The site on amicyanin is built mostly from loops, where charged side chains and exposed backbone lie among small hydrophobic patches. A binder has to cover those patches while compensating the polar groups for the water it displaces.

The amicyanin sequence is: MKPTFVMLIAAALVTGPALGADHEVMIRGMAFQPASLSVSPGDTVTLVNAEGAAHTATARGGGFDTGRLKRDQSATIRIAAAGSLSYFCKLHPAMKGRIAAR

The starting antibody Fv is: VH: QVQLVQSGAEVKKPGASVKVSCKASGYTFTSDDINWVRQAPGQGLEWMGWINPNIGNTDYAQKVQGRVTMTADTSTSTAYMDLRSLRSDDTAVYYCARASYEDTHVFMDVWGQGTTVTVSS VL: DIVMTQTPLSLSVTPGQPASISCKSSQSVVYDNGINYLYWYLQKPGQPPQLLIYEASNRFSGVPDRFSGSGSGTDFTLKISRVEAEDVGIYYCMQSLDSPDTFGQGTKVEIK

Backbone model:
């Protein structure tokens, strides 16, 4: 009977590029849902327009702009760096969102 | 002054591809969408799709879905429309048009001069 | 797709007389907030289209005040109060509420 199992774990560190998670922001009710989103650098954010009015998601300072998304259209943005991005709809400027990457 | 200047006329055979260019000047290229609209001889206007040059996302009309690719080169401020597997009914003048924003309004305000593509055997 | 239907398809107008073009959509082009995503373009002979009216009733910059747009929902009208020689061409309505953007068949306006 061998009571000792010495597993020689060669810790093969898998050092591939980290795959980012994808986060969804739904546009409905004249709002970004969620309006505040926390992500990590390397993640993506997919904005989906779930209503009939067209919307944009446009970062202040020019970080991204999805252009005009009509009903059921979507766009995916990549969050490359840590920081905070405030964004709004160019057609409805009172619609505001924030993406924080830590 | 805002301008869109398109590439010259093309004559193609059925089954070939065409790539039309649209060079923008006088504004920040990445701030506005570029639409593509075509007009067959003696016919009305047909929207083909648009590209947002900032992030490269597109929307295509179903009639050309699968045969069209729209791209943008921000280093040259140039949009491209690549139409593949050409048929005789693709014979048309192809326009690019900027969709811009003013306050909360959006409209296609600046059009290129048009590019005639003739598809014939 | 939203179908846009223009009438008439052709107009022959005495200079200085009014002209009126109807555009009907197969579905409402109004959603939320009351905005009509309805546009009018003029294509003069040998030229690209040029914007006349945006959002049903707003004249684009530089468009003469003899052009006016009206209507809501599915029924829209472009009026030219006094047709001039430079107004010759083909007029198109277009909706941009829903993808794809769609145009009417066009209305040819000519001087008699």
């Amino acid at each position: 009977m061998k009571p000792t199992f010495v597993m020689l774990i060669a810790a093969a560190l898998v050092t591939g590029p980290a795959l980012g998670a994808d986060h969804e922001v739904m546009i409905r009710g004249m709002a970004f849902q969620p309006a505040s989103l926390s992500v990590s650098p390397g993640d993506t954010v997919t904005l989906v327009n779930a209503e009939g009015a067209a919307h944009t998601a446009t970062a202040r300072g020019g970080g991204f702009d999805t252009g005009r998304l009509k009903r059921d259209q979507s766009a995916t943005i990549r969050i490359a760096a840590a920081g905070s991005l405030s964004y709004f709809c160019k057609l409805h400027p009172a619609m505001k969102g924030r993406i924080a990457a830590r | 002054q805002v301008q869109l200047v398109q590439s010259g006329a093309e004559v193609k055979k059925p089954g070939a591809s065409v790539k039309v260019s649209c060079k923008a000047s006088g504004y920040t290229f990445t701030s506005d969408d570029i639409n593509w609209v075509r007009q067959a001889p003696g016919q009305g206007l047909e929207w083909m799709g648009w590209i947002n040059p900032n992030i490269g996302n597109t929307d295509y009309a179903q009639k050309v879905q699968g045969r069209v690719t729209m791209t943008a080169d921000t280093s040259t401020s140039t949009a491209y429309m690549d139409l593949r597997s050409l048929r005789s009914d693709d014979t048309a003048v192809y326009y690019c048009a900027r969709a811009s924003y003013e306050d909360t309004h959006v409209f296609m305000d600046v059009w290129g001069q048009g590019t005639t593509v003739t598809v014939s055997s | 797709d939203i179908v846009m239907t223009q009438t008439p398809l052709s107009l022959s107008v005495t200079p200085g007389q009014p002209a009126s073009i109807s555009c009907k959509s197969s579905q409402s082009v109004v959603y939320d907030n009351g905005i009509n995503y309805l546009y009018w373009y003029l294509q003069k002979p040998g030229q690209p289209p040029q914007l006349l009216i945006y959002e049903a009733s707003n004249r684009f910059s530089g468009v003469p005040d003899r052009f006016s747009g009206s209507g809501s929902g599915t029924d829209f009208t472009l009026k030219i109060s006094r047709v001039e020689a430079e107004d010759v061409g083909i007029y198109y309505c277009m909706q941009s509420l829903d993808s794809p953007d769609t145009f009417g068949q066009g209305t040819k306006v000519e001087i008699k």

All structures and binding effects described here come from computation, not experiment. Binder residues are labelled VH or VL, and unlabelled residues are the target's. Numbering is sequential along each chain.

## VH Val106Leu

With VH Val106Leu, the binder may well bind just as before, according to the prediction. In CDR-H3, valine rests against Arg68 and Leu91, while leucine keeps only Arg68. Arg68 gains a backbone hydrogen bond with VH Tyr101 and a salt bridge with VL Asp101, perhaps offsetting that loss. Valine stays.

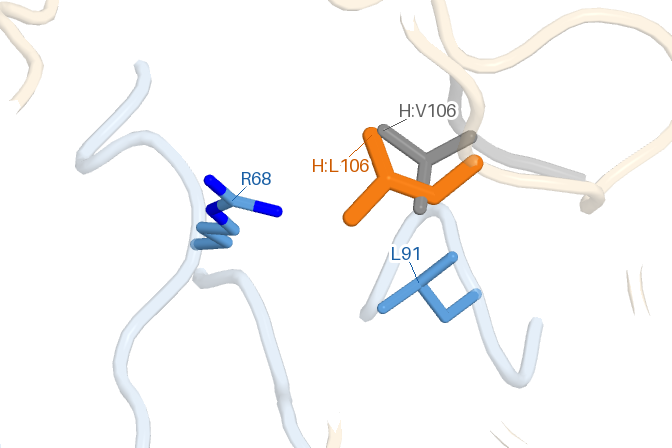
VH Val106Leu, with the old side chain gray, the new one orange, and target Arg68 and Leu91 blue. In every panel, a dashed line is a polar contact in that particular model; the description keeps to bonds found in a majority of the models.

## VH Asn52Lys

VH Asn52Lys is predicted to be strongly unfavorable for binding and is dropped. The CDR-H2 asparagine lies against Thr66 and Gly67. The variant yields no reliable complex, possibly because a long, charged side chain cannot fit so near the target backbone.

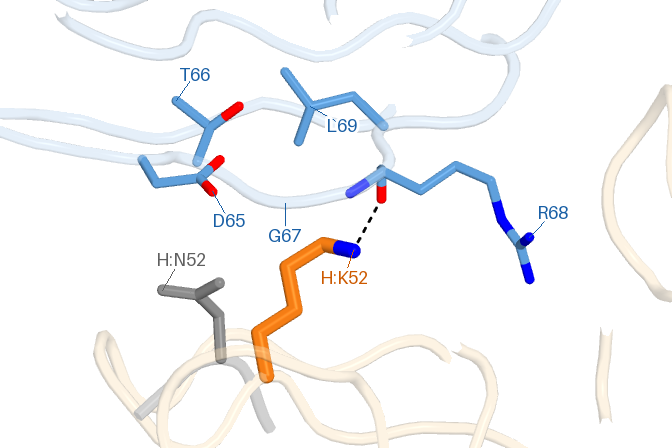
VH Asn52Lys beside target residues Asp65 through Leu69.

## VL Ser96Trp

VL Ser96Trp probably leaves the modelled binder binding far less tightly, so serine remains. This CDR-L3 serine hydrogen-bonds to Arg68 and Lys70, and its backbone also bonds to Arg68. Tryptophan gives no dependable binding geometry, plausibly because it removes the hydroxyl and crowds both basic residues.

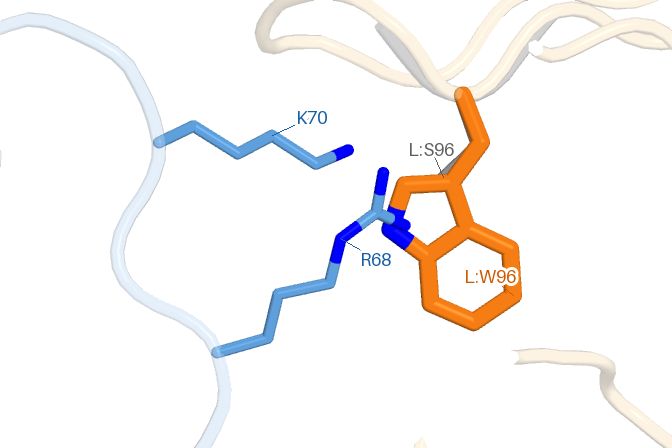
VL Ser96Trp laid onto the earlier design's pose, with target Arg68 and Lys70.

## VH Asn57Tyr

Compared with the parent sequence, VH Asn57Tyr produces much looser predicted binding and is discarded. The CDR-H2 asparagine hydrogen-bonds to the Thr66 backbone. The variant cannot be placed with confidence, and tyrosine may be too long to reproduce that bond.

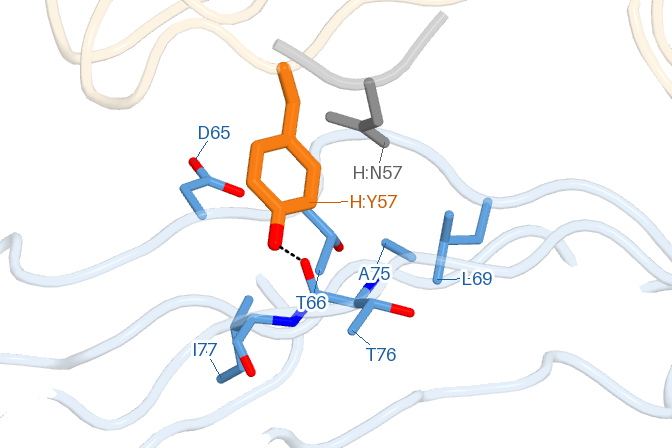
VH Asn57Tyr near target Thr66, Leu69, Ala75 and Ile77.

## VL Asp98Tyr

With VL Asp98Tyr, the binder is expected to bind far less avidly, and aspartate stays. This CDR-L3 aspartate only grazes Lys70, yet tyrosine leaves no convincing complex. So faint a contact does not explain the loss.

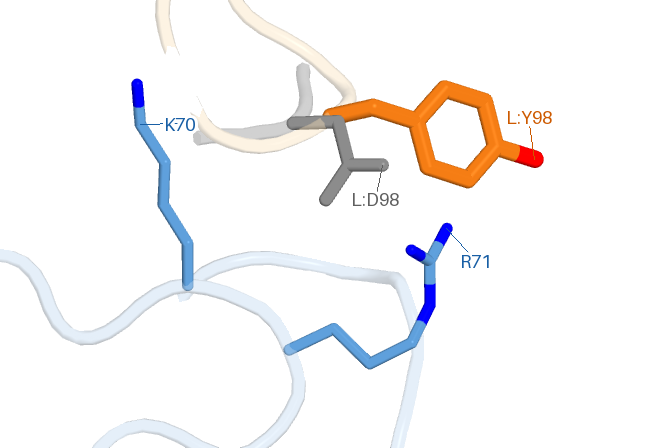
VL Asp98Tyr laid onto the earlier design's pose, with target Lys70 and Arg71.

## VL Asp98Asn

VL Asp98Asn is computed to be neutral for binding and is not adopted. The binder shifts, and the residue brushes Ala53 instead of Lys70. VH Asn57 gains a hydrogen bond to the Arg68 backbone, while salt bridges join VH Asp59 to Lys70 and VH Asp103 to Lys96. The charge at VL 98 thus seems dispensable, which points to bulk as tyrosine's problem.

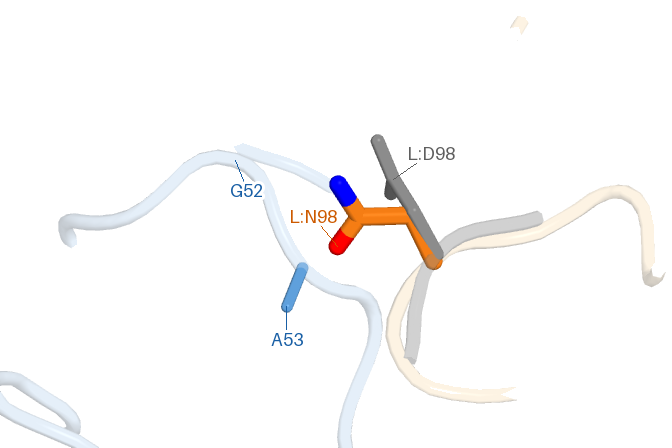
VL Asp98Asn near target Gly52 and Ala53, with the old binder laid onto the new pose.

## VH Asp33Ser

VH Asp33Ser likely leaves the binder binding much less tightly in the model, and is set aside. The CDR-H1 aspartate makes only glancing contact with Gly67 and Arg68, but serine gives no trustworthy pose. Negative charge near Arg68 may matter, though the contacts do not establish this.

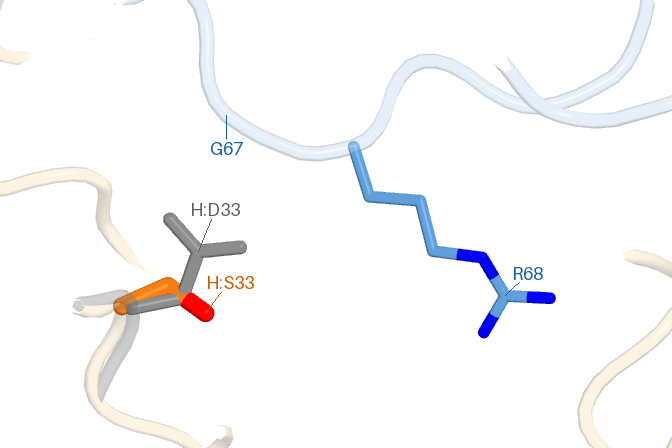
VH Asp33Ser laid onto the earlier design's pose, with target Gly67 and Arg68.

## VH Asn54Ser

Against the parent sequence, VH Asn54Ser produces tighter predicted binding. In CDR-H2, serine preserves asparagine's packing against Asp65 and its hydrogen bond to that residue's backbone, while giving up Phe64. A smaller polar group may make the same bond with less crowding. This variant becomes the parent sequence.

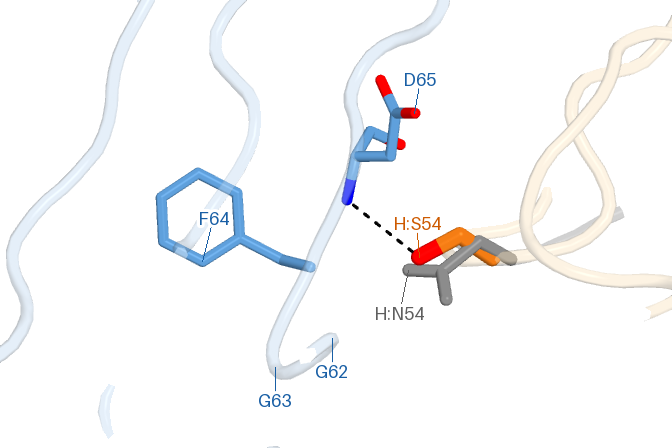
VH Asn54Ser beside target Gly62, Gly63, Phe64 and Asp65.

## VL Asn33Tyr

With VL Asn33Tyr, the modelled binder may well bind more avidly. The CDR-L1 asparagine scarcely reaches Met30, whereas tyrosine lies against Met30, Glu51 and Ala53 and hydrogen-bonds to Glu51. VH Asp33 also gains a bond to the Arg68 backbone. A ring with a polar tip appears to suit this mixed patch, and the mutation is carried forward.

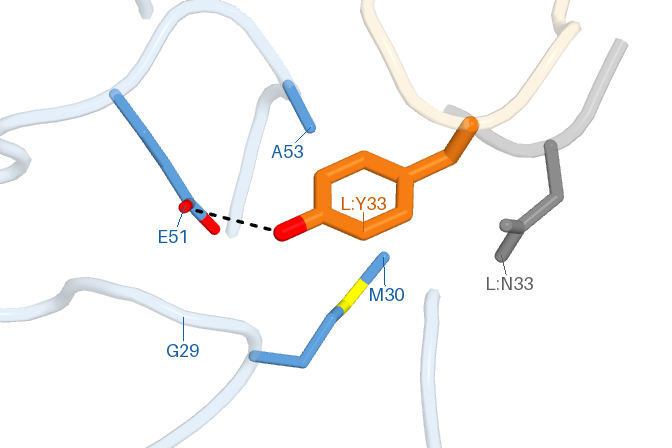
VL Asn33Tyr with target Gly29, Met30, Glu51 and Ala53.

## VL Leu97Ile

VL Leu97Ile is predicted to be neutral for binding. In CDR-L3, leucine skims Gly52, Lys70 and Arg71, and isoleucine skims only Lys70, so neither seems to contribute much. VL Tyr31 gains packing and a hydrogen bond with Arg71, without evident benefit. Leucine is retained.

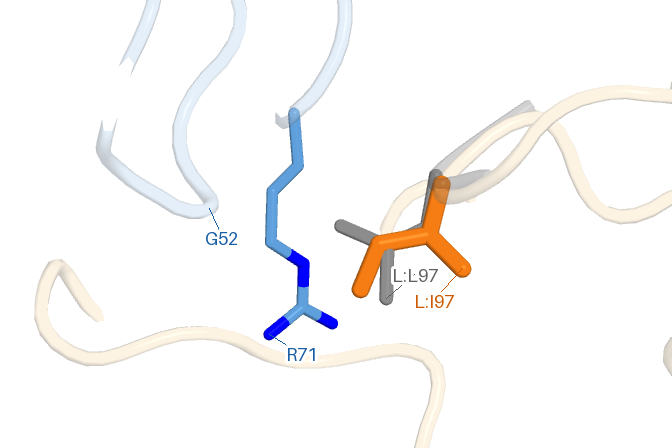
VL Leu97Ile with target Gly52 and Arg71.

## VL Tyr33Leu

VL Tyr33Leu probably leaves the binder binding far less tightly, as computed. Tyrosine's contacts with Met30, Glu51 and Ala53 disappear, leucine finds no lasting partner, and the binder sits differently. Hydrophobicity alone seems unable to replace the ring's reach and hydroxyl, so tyrosine stays.

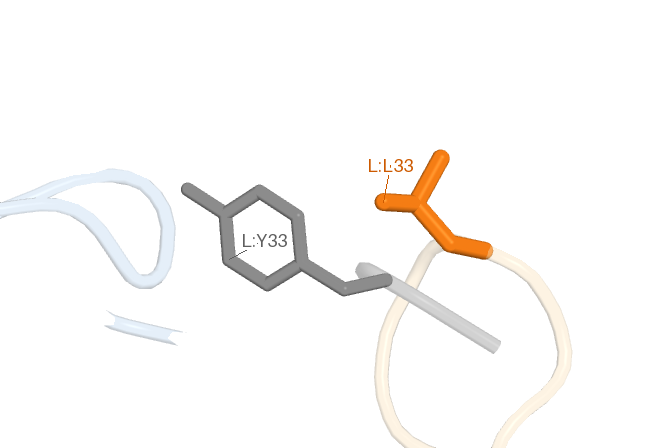
VL Tyr33Leu, with the old binder laid onto the new pose.

## VH Ile55Phe

Relative to the parent sequence, VH Ile55Phe produces much looser modelled binding and is rejected. The CDR-H2 isoleucine fits against Phe64, Thr66 and Ile77, while phenylalanine loses Thr66. VH Asn52 also loses Thr66, and VH Ser54 loses its packing and hydrogen bond with Asp65. The ring may pry the loop away, outweighing a new bond from VL Tyr33 to the Met30 backbone.

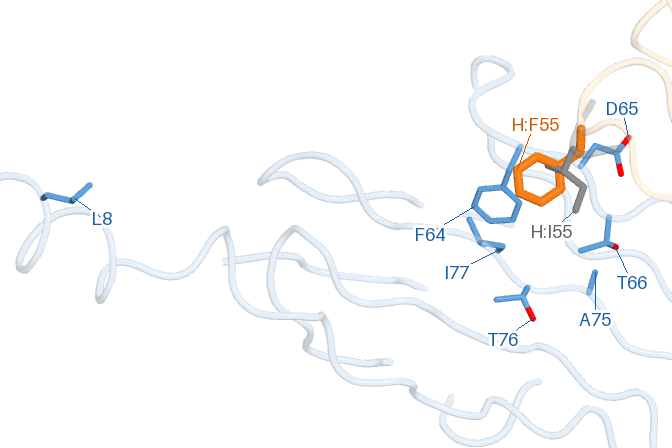
VH Ile55Phe among target Phe64, Asp65, Thr66 and Ile77.

## VH Tyr101Asp

With VH Tyr101Asp, the binder is predicted to bind far less avidly, so tyrosine is kept. Its ring, in CDR-H3, covers Thr56, Lys90 and Leu91. Aspartate yields no credible complex, suggesting that a possible charge pair with Lys90 cannot replace broad packing.

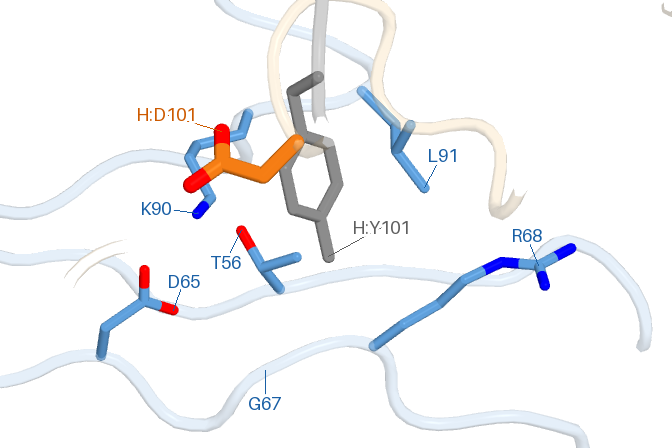
VH Tyr101Asp laid onto the earlier design's pose, near target Thr56, Lys90 and Leu91.

## VL Tyr31Asp

VL Tyr31Asp is computed to be favorable for binding and joins the parent sequence. In CDR-L1, tyrosine contacts Glu51, Gly52 and Ala53, while aspartate retains only Ala53. Elsewhere, VH Trp50 meets Gly67, VH Asn57 meets Ala75, and VL Tyr33 bonds to the Met30 backbone, although VL Asp98 loses a salt bridge with Arg71. The smaller residue may let both chains settle more closely.

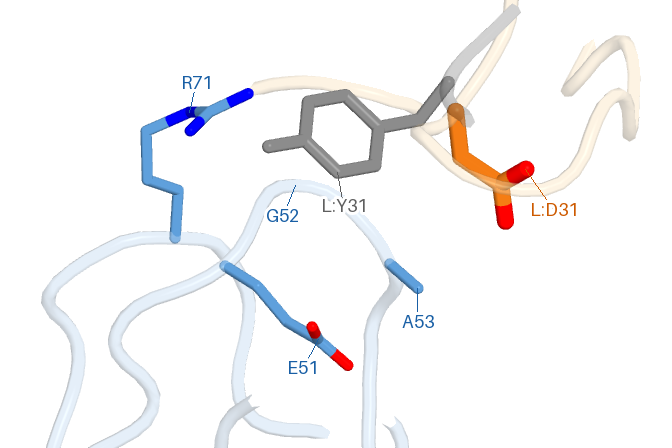
VL Tyr31Asp with target Glu51, Gly52, Ala53 and Arg71.

## VL Asp98Glu

VL Asp98Glu probably leaves the modelled binder binding about as tightly, and is not kept. Either acid only brushes Lys70, and VH Asp33 loses its bond to the Arg68 backbone. This position apparently tolerates modest polar side chains.

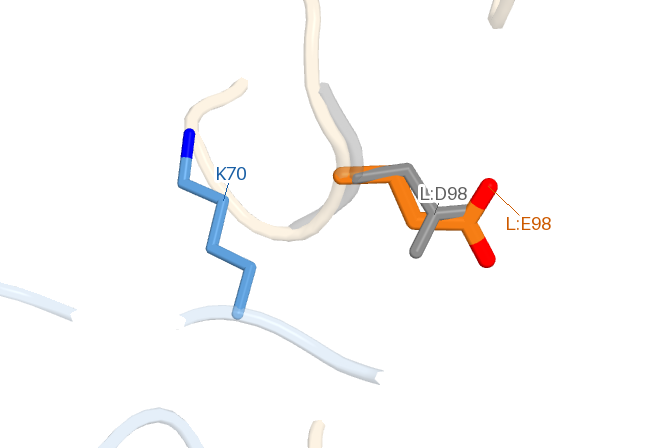
VL Asp98Glu beside target Lys70.

## VH Ser54Thr

Compared with the parent sequence, VH Ser54Thr produces roughly equivalent predicted binding, and serine stays. Threonine touches Phe64 as well as Asp65 but lacks serine's bond to the Asp65 backbone. VH Asp33 loses its Arg68 bond, VH Ile55 loses Thr66, and VH Asn57 loses Ala75. The added packing and a new hydrogen bond from VH Asn52 to Asp65 may compensate.

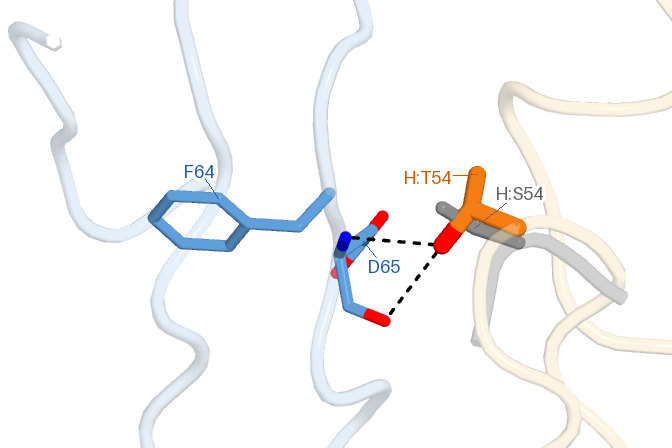
VH Ser54Thr beside target Phe64 and Asp65.

## The resulting design

The best design combines VH Asn54Ser, VL Asn33Tyr and VL Tyr31Asp, and is predicted to bind far better than the starting Fv, with a confidently modelled interface.

Its sequence is: VH: QVQLVQSGAEVKKPGASVKVSCKASGYTFTSDDINWVRQAPGQGLEWMGWINPSIGNTDYAQKVQGRVTMTADTSTSTAYMDLRSLRSDDTAVYYCARASYEDTHVFMDVWGQGTTVTVSS VL: DIVMTQTPLSLSVTPGQPASISCKSSQSVVDDYGINYLYWYLQKPGQPPQLLIYEASNRFSGVPDRFSGSGSGTDFTLKISRVEAEDVGIYYCMQSLDSPDTFGQGTKVEIK

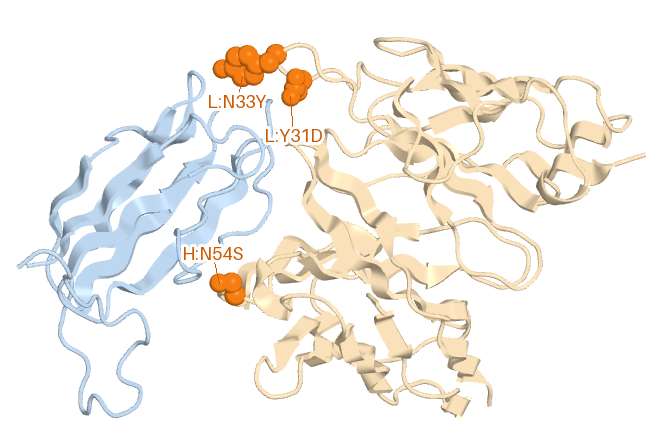
The whole complex, with amicyanin pale blue, the binder pale orange, and side chains that differ from the start as orange spheres.

Along target Phe64 to Gly67, the predictions favor a compact CDR-H2: asparagine at VH 52 and 57, serine or threonine at VH 54, and isoleucine at VH 55. They favor tyrosine at two mixed patches, VH 101 against Lys90 and Leu91, and VL 33 against Met30 and Glu51. Nearby at VL 31, the smaller aspartate is preferred to tyrosine, despite making less direct contact.

Around Arg68, Lys70 and Arg71, the favored design supplies small polar or acidic partners: VH Asp33, VL Ser96, VL Asp101 and VL Asp32, the last two untested by mutation. Conservative changes at VH 106, VL 97 and VL 98 make little predicted difference. The predictions argue against lysine at VH 52, against aromatic bulk at VH 55, VH 57, VL 96 and VL 98, and against giving up VH Asp33, VH Tyr101 or VL Tyr33.